Engineer: The target is a ParB-like nuclease domain-containing protein from Actinomycetes.

Target sequence: MTKDSDKGHDGNPVLWHGEPEEHDYPAAGRYLSLLTDDARAAAIVESLRLAPVTHHVAKDILRASGLPLLTRDNPHVASDLAKIADGRPLSPVLLVRGDLDAGVAAQIADGYHRVCASYLTDENTDIPVKLVAPIGPGPSRSLEP

Starting minibinder: QFPPDFTSADHLDQIEFRIRQGQLTDLGGIFRKLWDWAEEAVRRGYLSPDDAYDQLAAIGEQLRRAAQ

In silico complex, binder last:
């Protein structure tokens, strides 16, 4: 099987780094600390550092997060579109899983404008992500086996 | 420790949307956190005091508008 020849990333209009840049993790931590306490935000960031890179398409990321599509009127989306046009790679996106039963949307801890720019290029753009579960409130979480 | 741009536009657009939707309501806590980050960036020399002031003022106006 030759997945490099005609599947997956063939024709992907966006170039990506293989891993997030180191400064992306503290940035994600700052965002998450507005949503939960500092200790949980830090724990989630460490989980993101350790997570493998996987892939999800731009439209699915936006739908799971419940965030609107920002367009080129947004100067940061325009900047990311310019990077795409110049063939400059983007940093992978950092995601935190929501909770479907609780009605909590996924969080784009880092990379919202990059998702929007990718979507505007092609809604099915395959985006490298690190995706982790949120850290629960206490040791009695039922998610443990 | 902090990168030169503590006010990642990515985060600001998300924060604004979450405030507008009522999903994030503690504006005082948010501003205190942003203020603390800006002060640390200035102390470490990553951001000039004038740039920090301008960014915090702009963020404050944007978030207050999103809340009401």
């Amino acid at each position: 099987m030759t997945k490099d020849s005609d599947k997956g990333h063939d024709g992907n209009p966006v170039l990506w780094h293989g891993e997030p840049e180191e400064h992306d993790y503290p940035a994600a931590g700052r965002y998450l600390s507005l949503l939960t306490d500092d200790a949980r935000a830090a724990a989630i960031v460490e989980s993101l550092r350790l997570a493998p890179v996987t892939h999800h398409v731009a439209k699915d990321i936006l739908r799971a997060s419940g965030l609107p599509l920002l367009t080129r009127d947004n100067p940061h989306v325009a900047s990311d579109l310019a990077k795409i046009a110049d063939g400059r790679p983007l940093s992978p996106v950092l995601l935190v899983r929501g909770d479907l039963d609780a009605g909590v949307a996924a969080q784009i801890a880092d990379g919202y404008h990059r998702v929007c720019a990718s979507y505007l290029t092609d809604e099915n753009t395959d985006i490298p992500v690190k995706l982790v579960a949120p850290i629960g409130p206490g040791p009695s979480r039922s998610l443990e086996p | 420790q902090f990168p030169p741009d503590f006010t990642s536009a990515d985060h600001l657009d998300q924060i604004e949307f979450r405030i507008r939707q009522g999903q994030l309501t503690d504006l005082g806590g948010i501003f205190r956190k942003l203020w603390d980050w800006a002060e640390e960036a200035v102390r470490r020399g990553y951001l000039s005091p004038d740039d920090a002031y301008d960014q915090l003022a702009a963020i404050g106006e944007q978030l207050r508008r999103a809340a009401q």

Analyst: Every structure and every shift in binding here is predicted, not measured.

Engineer: What does changing the binder's His11 to Asn do?

Analyst: It is predicted to be harmless. His11, in the first helix, touches target Ala27 and Tyr31 and hydrogen-bonds to Ala27's backbone. Asn keeps only Tyr31, so that bond seems dispensable. The starting design remains the template.

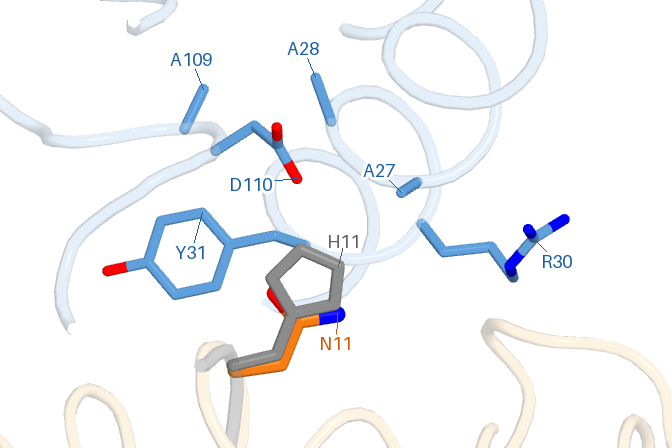
His11 to Asn near target Ala27 and Tyr31, with the old side chain gray, the new orange and the target blue. Here and below, any dashes link polar atoms that lie close in one sampled model; the description keeps to bonds found in a majority of the models.

Engineer: And Asp13 to Glu with Lys33 to Pro?

Analyst: By the model, this mutant is less likely to bind, and its placement is uncertain. Asp13 hydrogen-bonds to target Asn74 and His113, while Lys33 forms a salt bridge with target Asp38. Glu may overreach, or proline may disrupt the second helix.

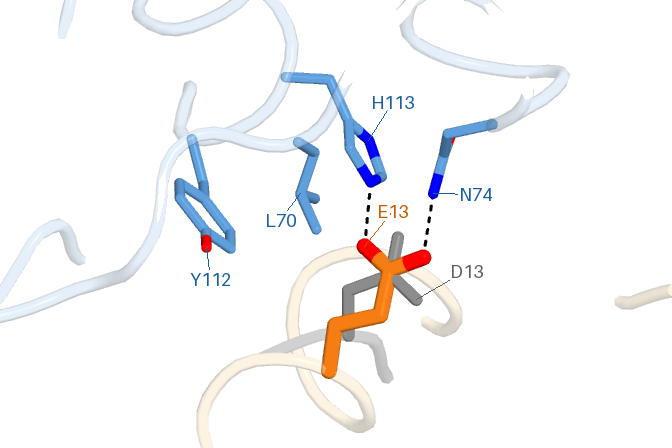
Asp13 to Glu beside target Asn74 and His113.

Engineer: What about Phe6 to Gly with Gln14 to Leu?

Analyst: The pair is predicted to be harmful. Loop position 6 only grazes target Arg30 either way. Gln14 sits among target Tyr31, Leu67, Ile108 and Tyr112, hydrogen-bonding to Tyr31 and Ile108's backbone. Leu loses both bonds and the Ile108 packing, though glycine could also loosen the loop.

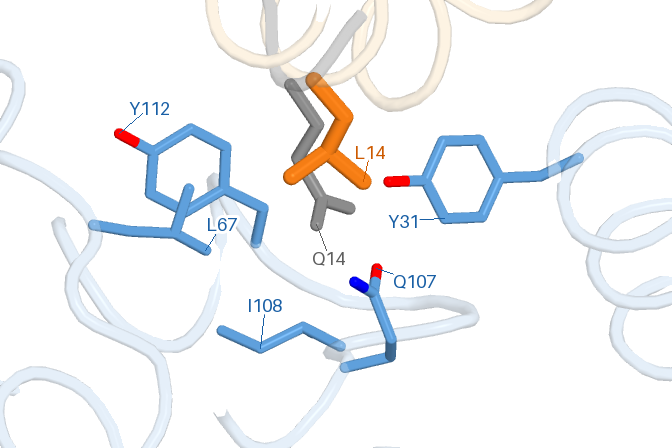
Gln14 to Leu among target Tyr31, Leu67, Ile108 and Tyr112.

Engineer: Ala9 to Arg with Leu24 to Ile?

Analyst: Harmless, the prediction says, so the template stays. Position 9 still rests on target His76, and Ile24 preserves a loop's hydrophobic contact with target Leu35.

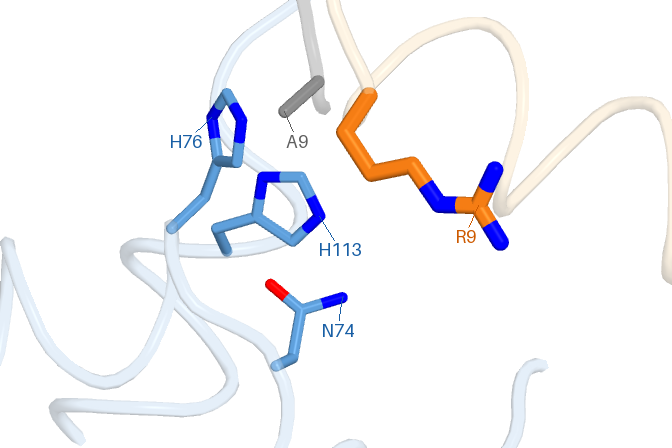
Ala9 to Arg beside target His76.

Engineer: How does Gln14 to Trp with Ile30 to Phe fare?

Analyst: It is far less likely to bind, by the model, with no reliable placement. Trp may be too bulky for the space between target Tyr31 and Tyr112. Ile30 hardly reaches target Leu34, but Phe could disturb the binder's own packing.

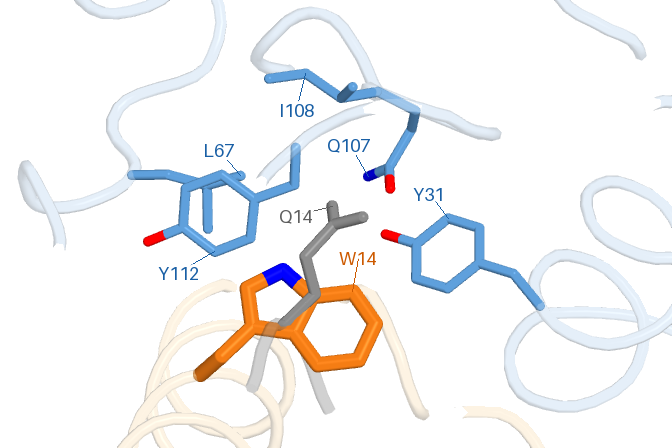
Gln14 to Trp among target Tyr31, Leu67 and Tyr112.

Engineer: Asp10 to Ile with Lys33 to Asn?

Analyst: These are predicted to be harmless, and the template stands. Ile10 gives up hydrogen bonds to the backbone of target Gly111 and Tyr112, and Asn33 loses the Asp38 salt bridge. The binder shifts, shedding further contacts. Removing Asp10's negative charge from beside target Asp110 may compensate.

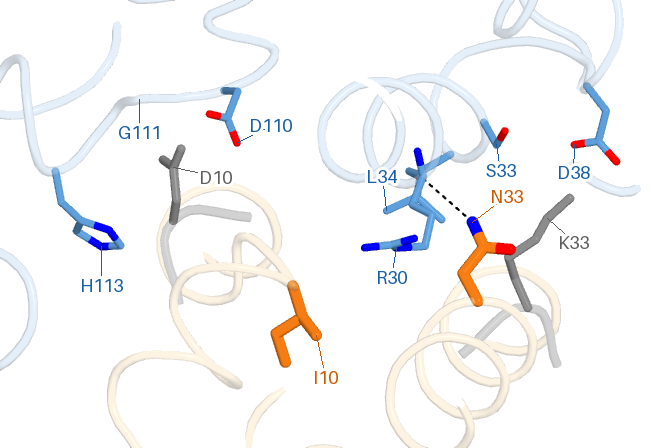
Asp10 to Ile and Lys33 to Asn, with target Asp38, Asp110 and Gly111.

Engineer: Thr7 to Leu with Trp37 to Leu?

Analyst: The model makes this mutant more likely to bind, and it becomes the template. Thr7 has no lasting contact, whereas Leu7 reaches from the loop to target Leu34. Leu37 keeps Trp's contact with target Arg30 but leaves Leu34. Leu7 plausibly takes over that hydrophobic patch, though neither change is tested alone.

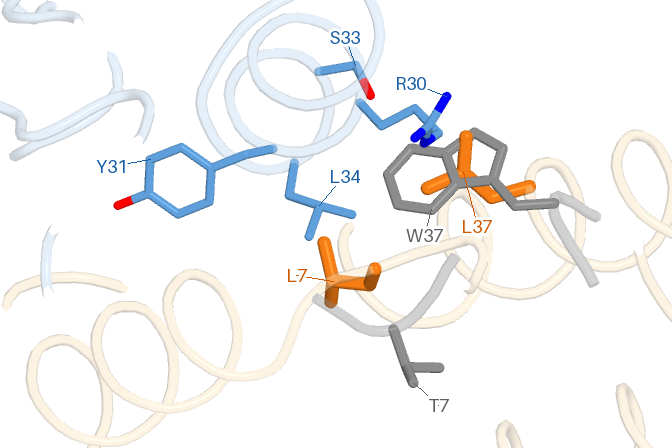
Thr7 to Leu and Trp37 to Leu around target Arg30 and Leu34.

Engineer: His11 to Tyr with the binder's Leu34 to Arg?

Analyst: That is predicted to be very harmful, and no dependable arrangement emerges. His11, now hydrogen-bonded to target Ala109's backbone, may lack room for a larger ring. The binder's Leu34 lies against the target's Leu34, a greasy spot ill suited to a charge.

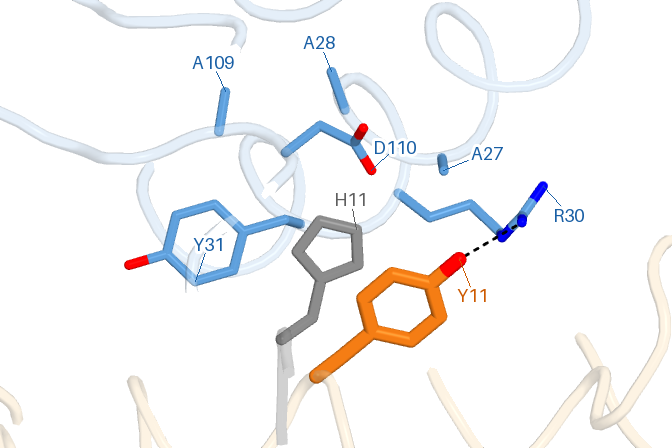
His11 to Tyr near target Ala27, Tyr31 and Ala109.

Engineer: Ala9 to Leu with Gln14 to Leu?

Analyst: This one is much less likely to bind, by the model. Leu9 still meets target His76, but Leu14 again loses both hydrogen bonds and its packing against target Ile108.

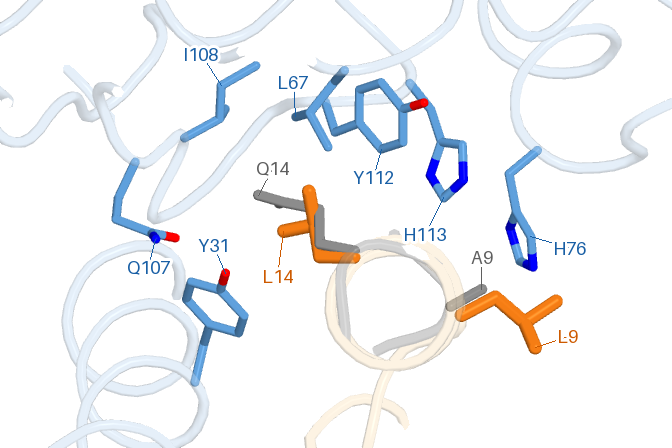
Ala9 to Leu and Gln14 to Leu, with target His76, Tyr31 and Ile108.

Engineer: And Ala9 to Leu alone?

Analyst: It is predicted to be harmful, though less so, which suggests Leu14 adds its own cost. Leu9 only brushes target His76 and His113, and the binder's Leu7 slips off target Leu34.

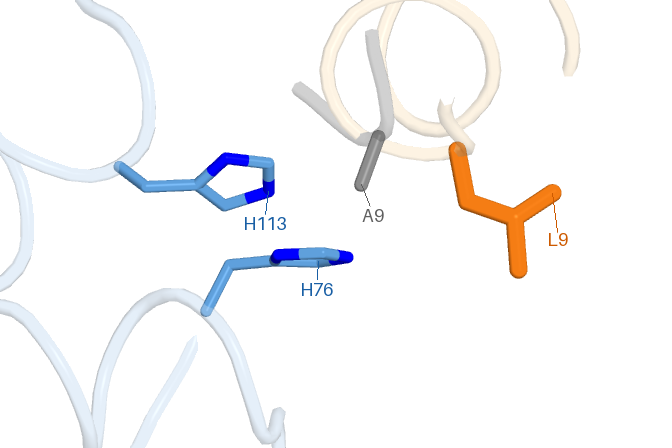
Ala9 to Leu beside target His76 and His113.

Engineer: Ala9 to Pro with Gln14 to Ile?

Analyst: Together they are predicted to be helpful, giving a new template. Pro9 stays on target His76 and may steady the start of the first helix. Ile14 loses Gln's hydrogen bonds but packs against target Tyr31, Leu67, Tyr112 and, unlike Leu, Ile108. Shape may matter more than those bonds, although the credit could belong to either change.

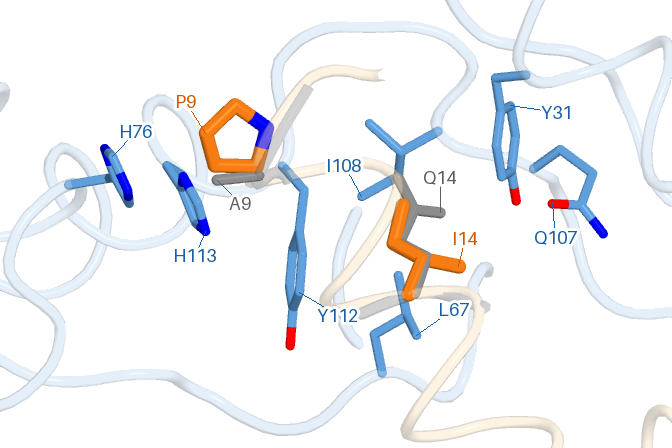
Ala9 to Pro and Gln14 to Ile, with target His76, Tyr31 and Ile108.

Engineer: Phe17 to Ile with Ile30 to Met?

Analyst: By the model, it is less likely to bind, and the contacts don't explain why. Ile17 keeps Phe's partners, target Leu67 and Pro68, and adds Tyr112. Met30 stays marginal, and new hydrogen bonds appear elsewhere.

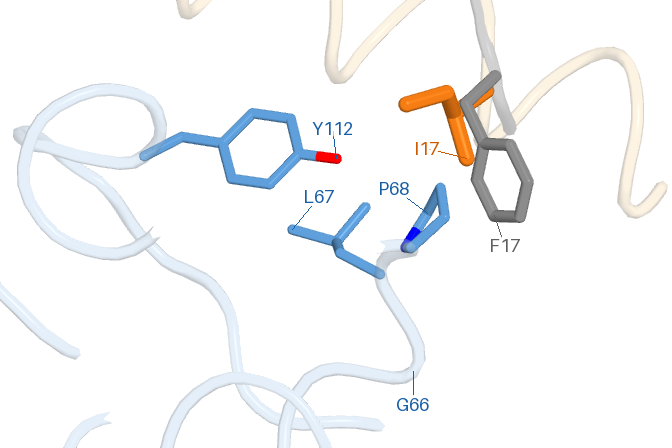
Phe17 to Ile near target Leu67, Pro68 and Tyr112.

Engineer: Ile30 to Lys with Leu37 to Lys?

Analyst: The prediction is that they are very harmful. Lys37 trades target Arg30 for a salt bridge with Asp38, and Lys30 presses on target Leu34. Meanwhile the binder's Leu7 and Lys33 leave that leucine, and Leu24 leaves target Leu35. The added charges probably disrupt this hydrophobic patch.

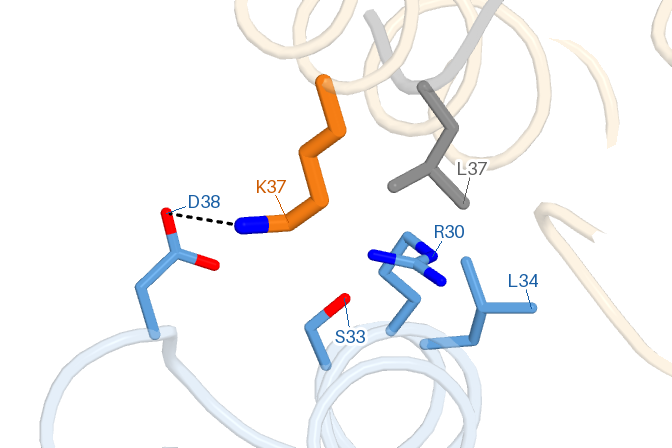
Leu37 to Lys near target Arg30 and Asp38.

Engineer: Pro9 to Glu with the binder's Leu34 to Gly?

Analyst: The mutant is far less likely to bind, by the model. Glu9 still touches target His76, but Gly34 all but loses target Leu34. Glycine may also weaken the second helix, and losing proline could contribute.

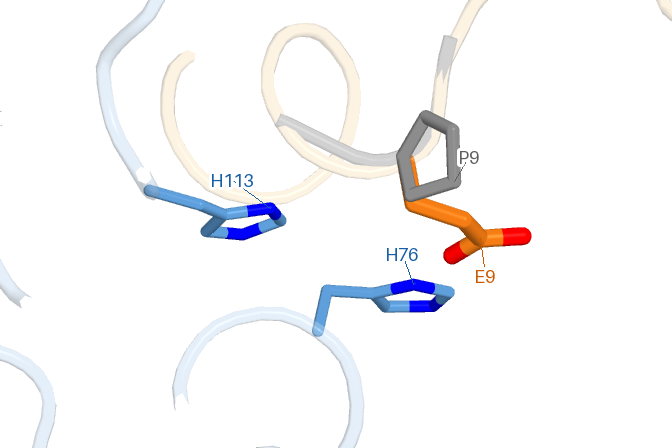
Pro9 to Glu beside target His76 and His113.

Engineer: Asp5 to Asn with Ile14 to Tyr?

Analyst: These are predicted to be strongly harmful, leaving the binder's position uncertain. Asp5 only skims target Arg30, so crowding at position 14 seems the likelier cause, as with Trp.

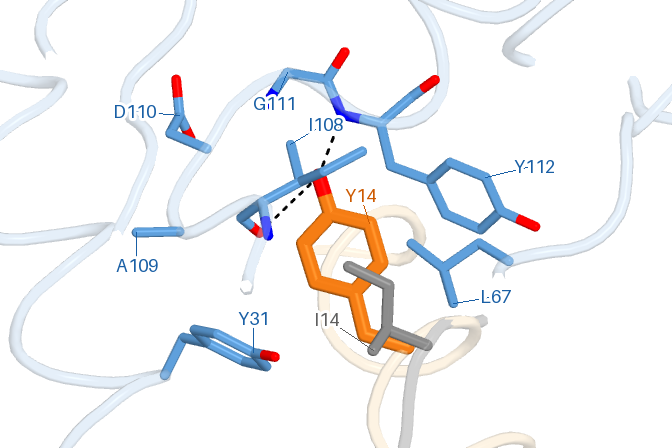
Ile14 to Tyr among target Tyr31, Leu67, Ile108 and Tyr112.

Engineer: Pro9 to Ser with His11 to Gln?

Analyst: Much less likely to bind, the model says. Yet Ser9 adds a hydrogen bond to target His76, and Gln11 bonds to the backbone of target Ala27 as well as Ala109. Those gains don't account for the result, but losing proline's rigidity or histidine's packing on Ala27 might.

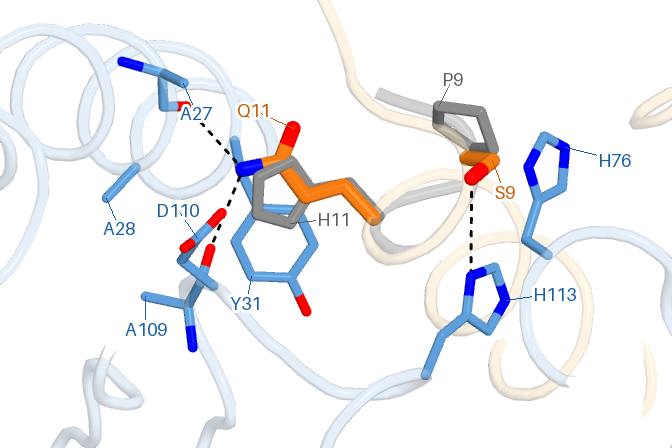
Pro9 to Ser and His11 to Gln, with target His76, Ala27 and Ala109.

Engineer: Pro4 to Tyr?

Analyst: It is predicted to be helpful and is carried forward. Pro4 makes no stable contact, while Tyr4 hydrogen-bonds to target Arg30, as the backbone of the binder's Asp5 now does too. That probably anchors the N-terminal loop.

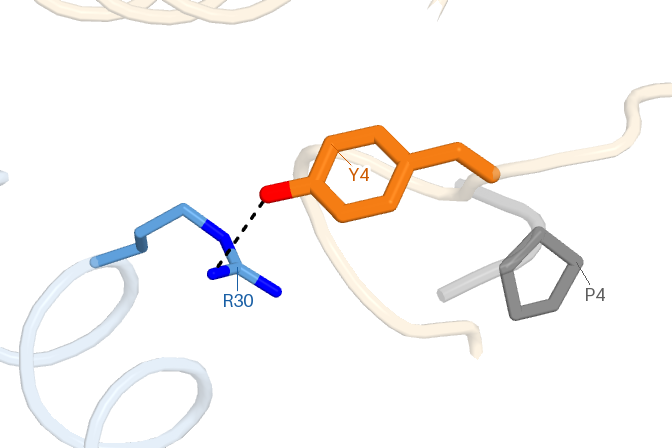
Pro4 to Tyr beside target Arg30.

Engineer: Which design is best overall?

Analyst: That last mutant, which carries Pro4 to Tyr, Thr7 to Leu, Ala9 to Pro, Gln14 to Ile and Trp37 to Leu. By the model, it is far more likely to bind than the start, and its interface is confidently predicted.

Final sequence: QFPYDFLSPDHLDIIEFRIRQGQLTDLGGIFRKLWDLAEEAVRRGYLSPDDAYDQLAAIGEQLRRAAQ

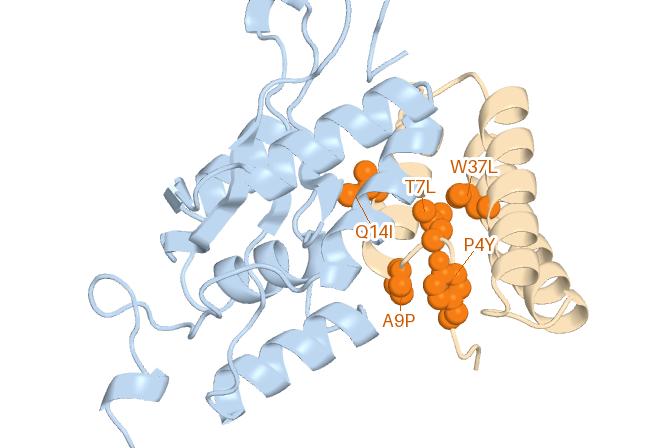
The final complex, target pale blue and binder pale orange, with changed side chains as orange spheres.

Engineer: What does this target want from a binder?

Analyst: The predictions favor a first helix with Ile14 fitted among target Tyr31, Leu67, Ile108 and Tyr112, flanked by Ile15 and Phe17. Pro9 rests on target His76, and the short Asp13 bonds to target Asn74 and His113. Hydrophobic side chains at binder positions 7, 24 and 34 cover target Leu34 and Leu35, while Tyr4 and Leu37 engage target Arg30.

They disfavor Leu or large aromatics at 14, Leu at 9, added charges around target Leu34, and glycine or proline within the second helix, though most of that evidence comes from paired changes. Extra hydrogen bonds or salt bridges do not reliably improve predicted binding.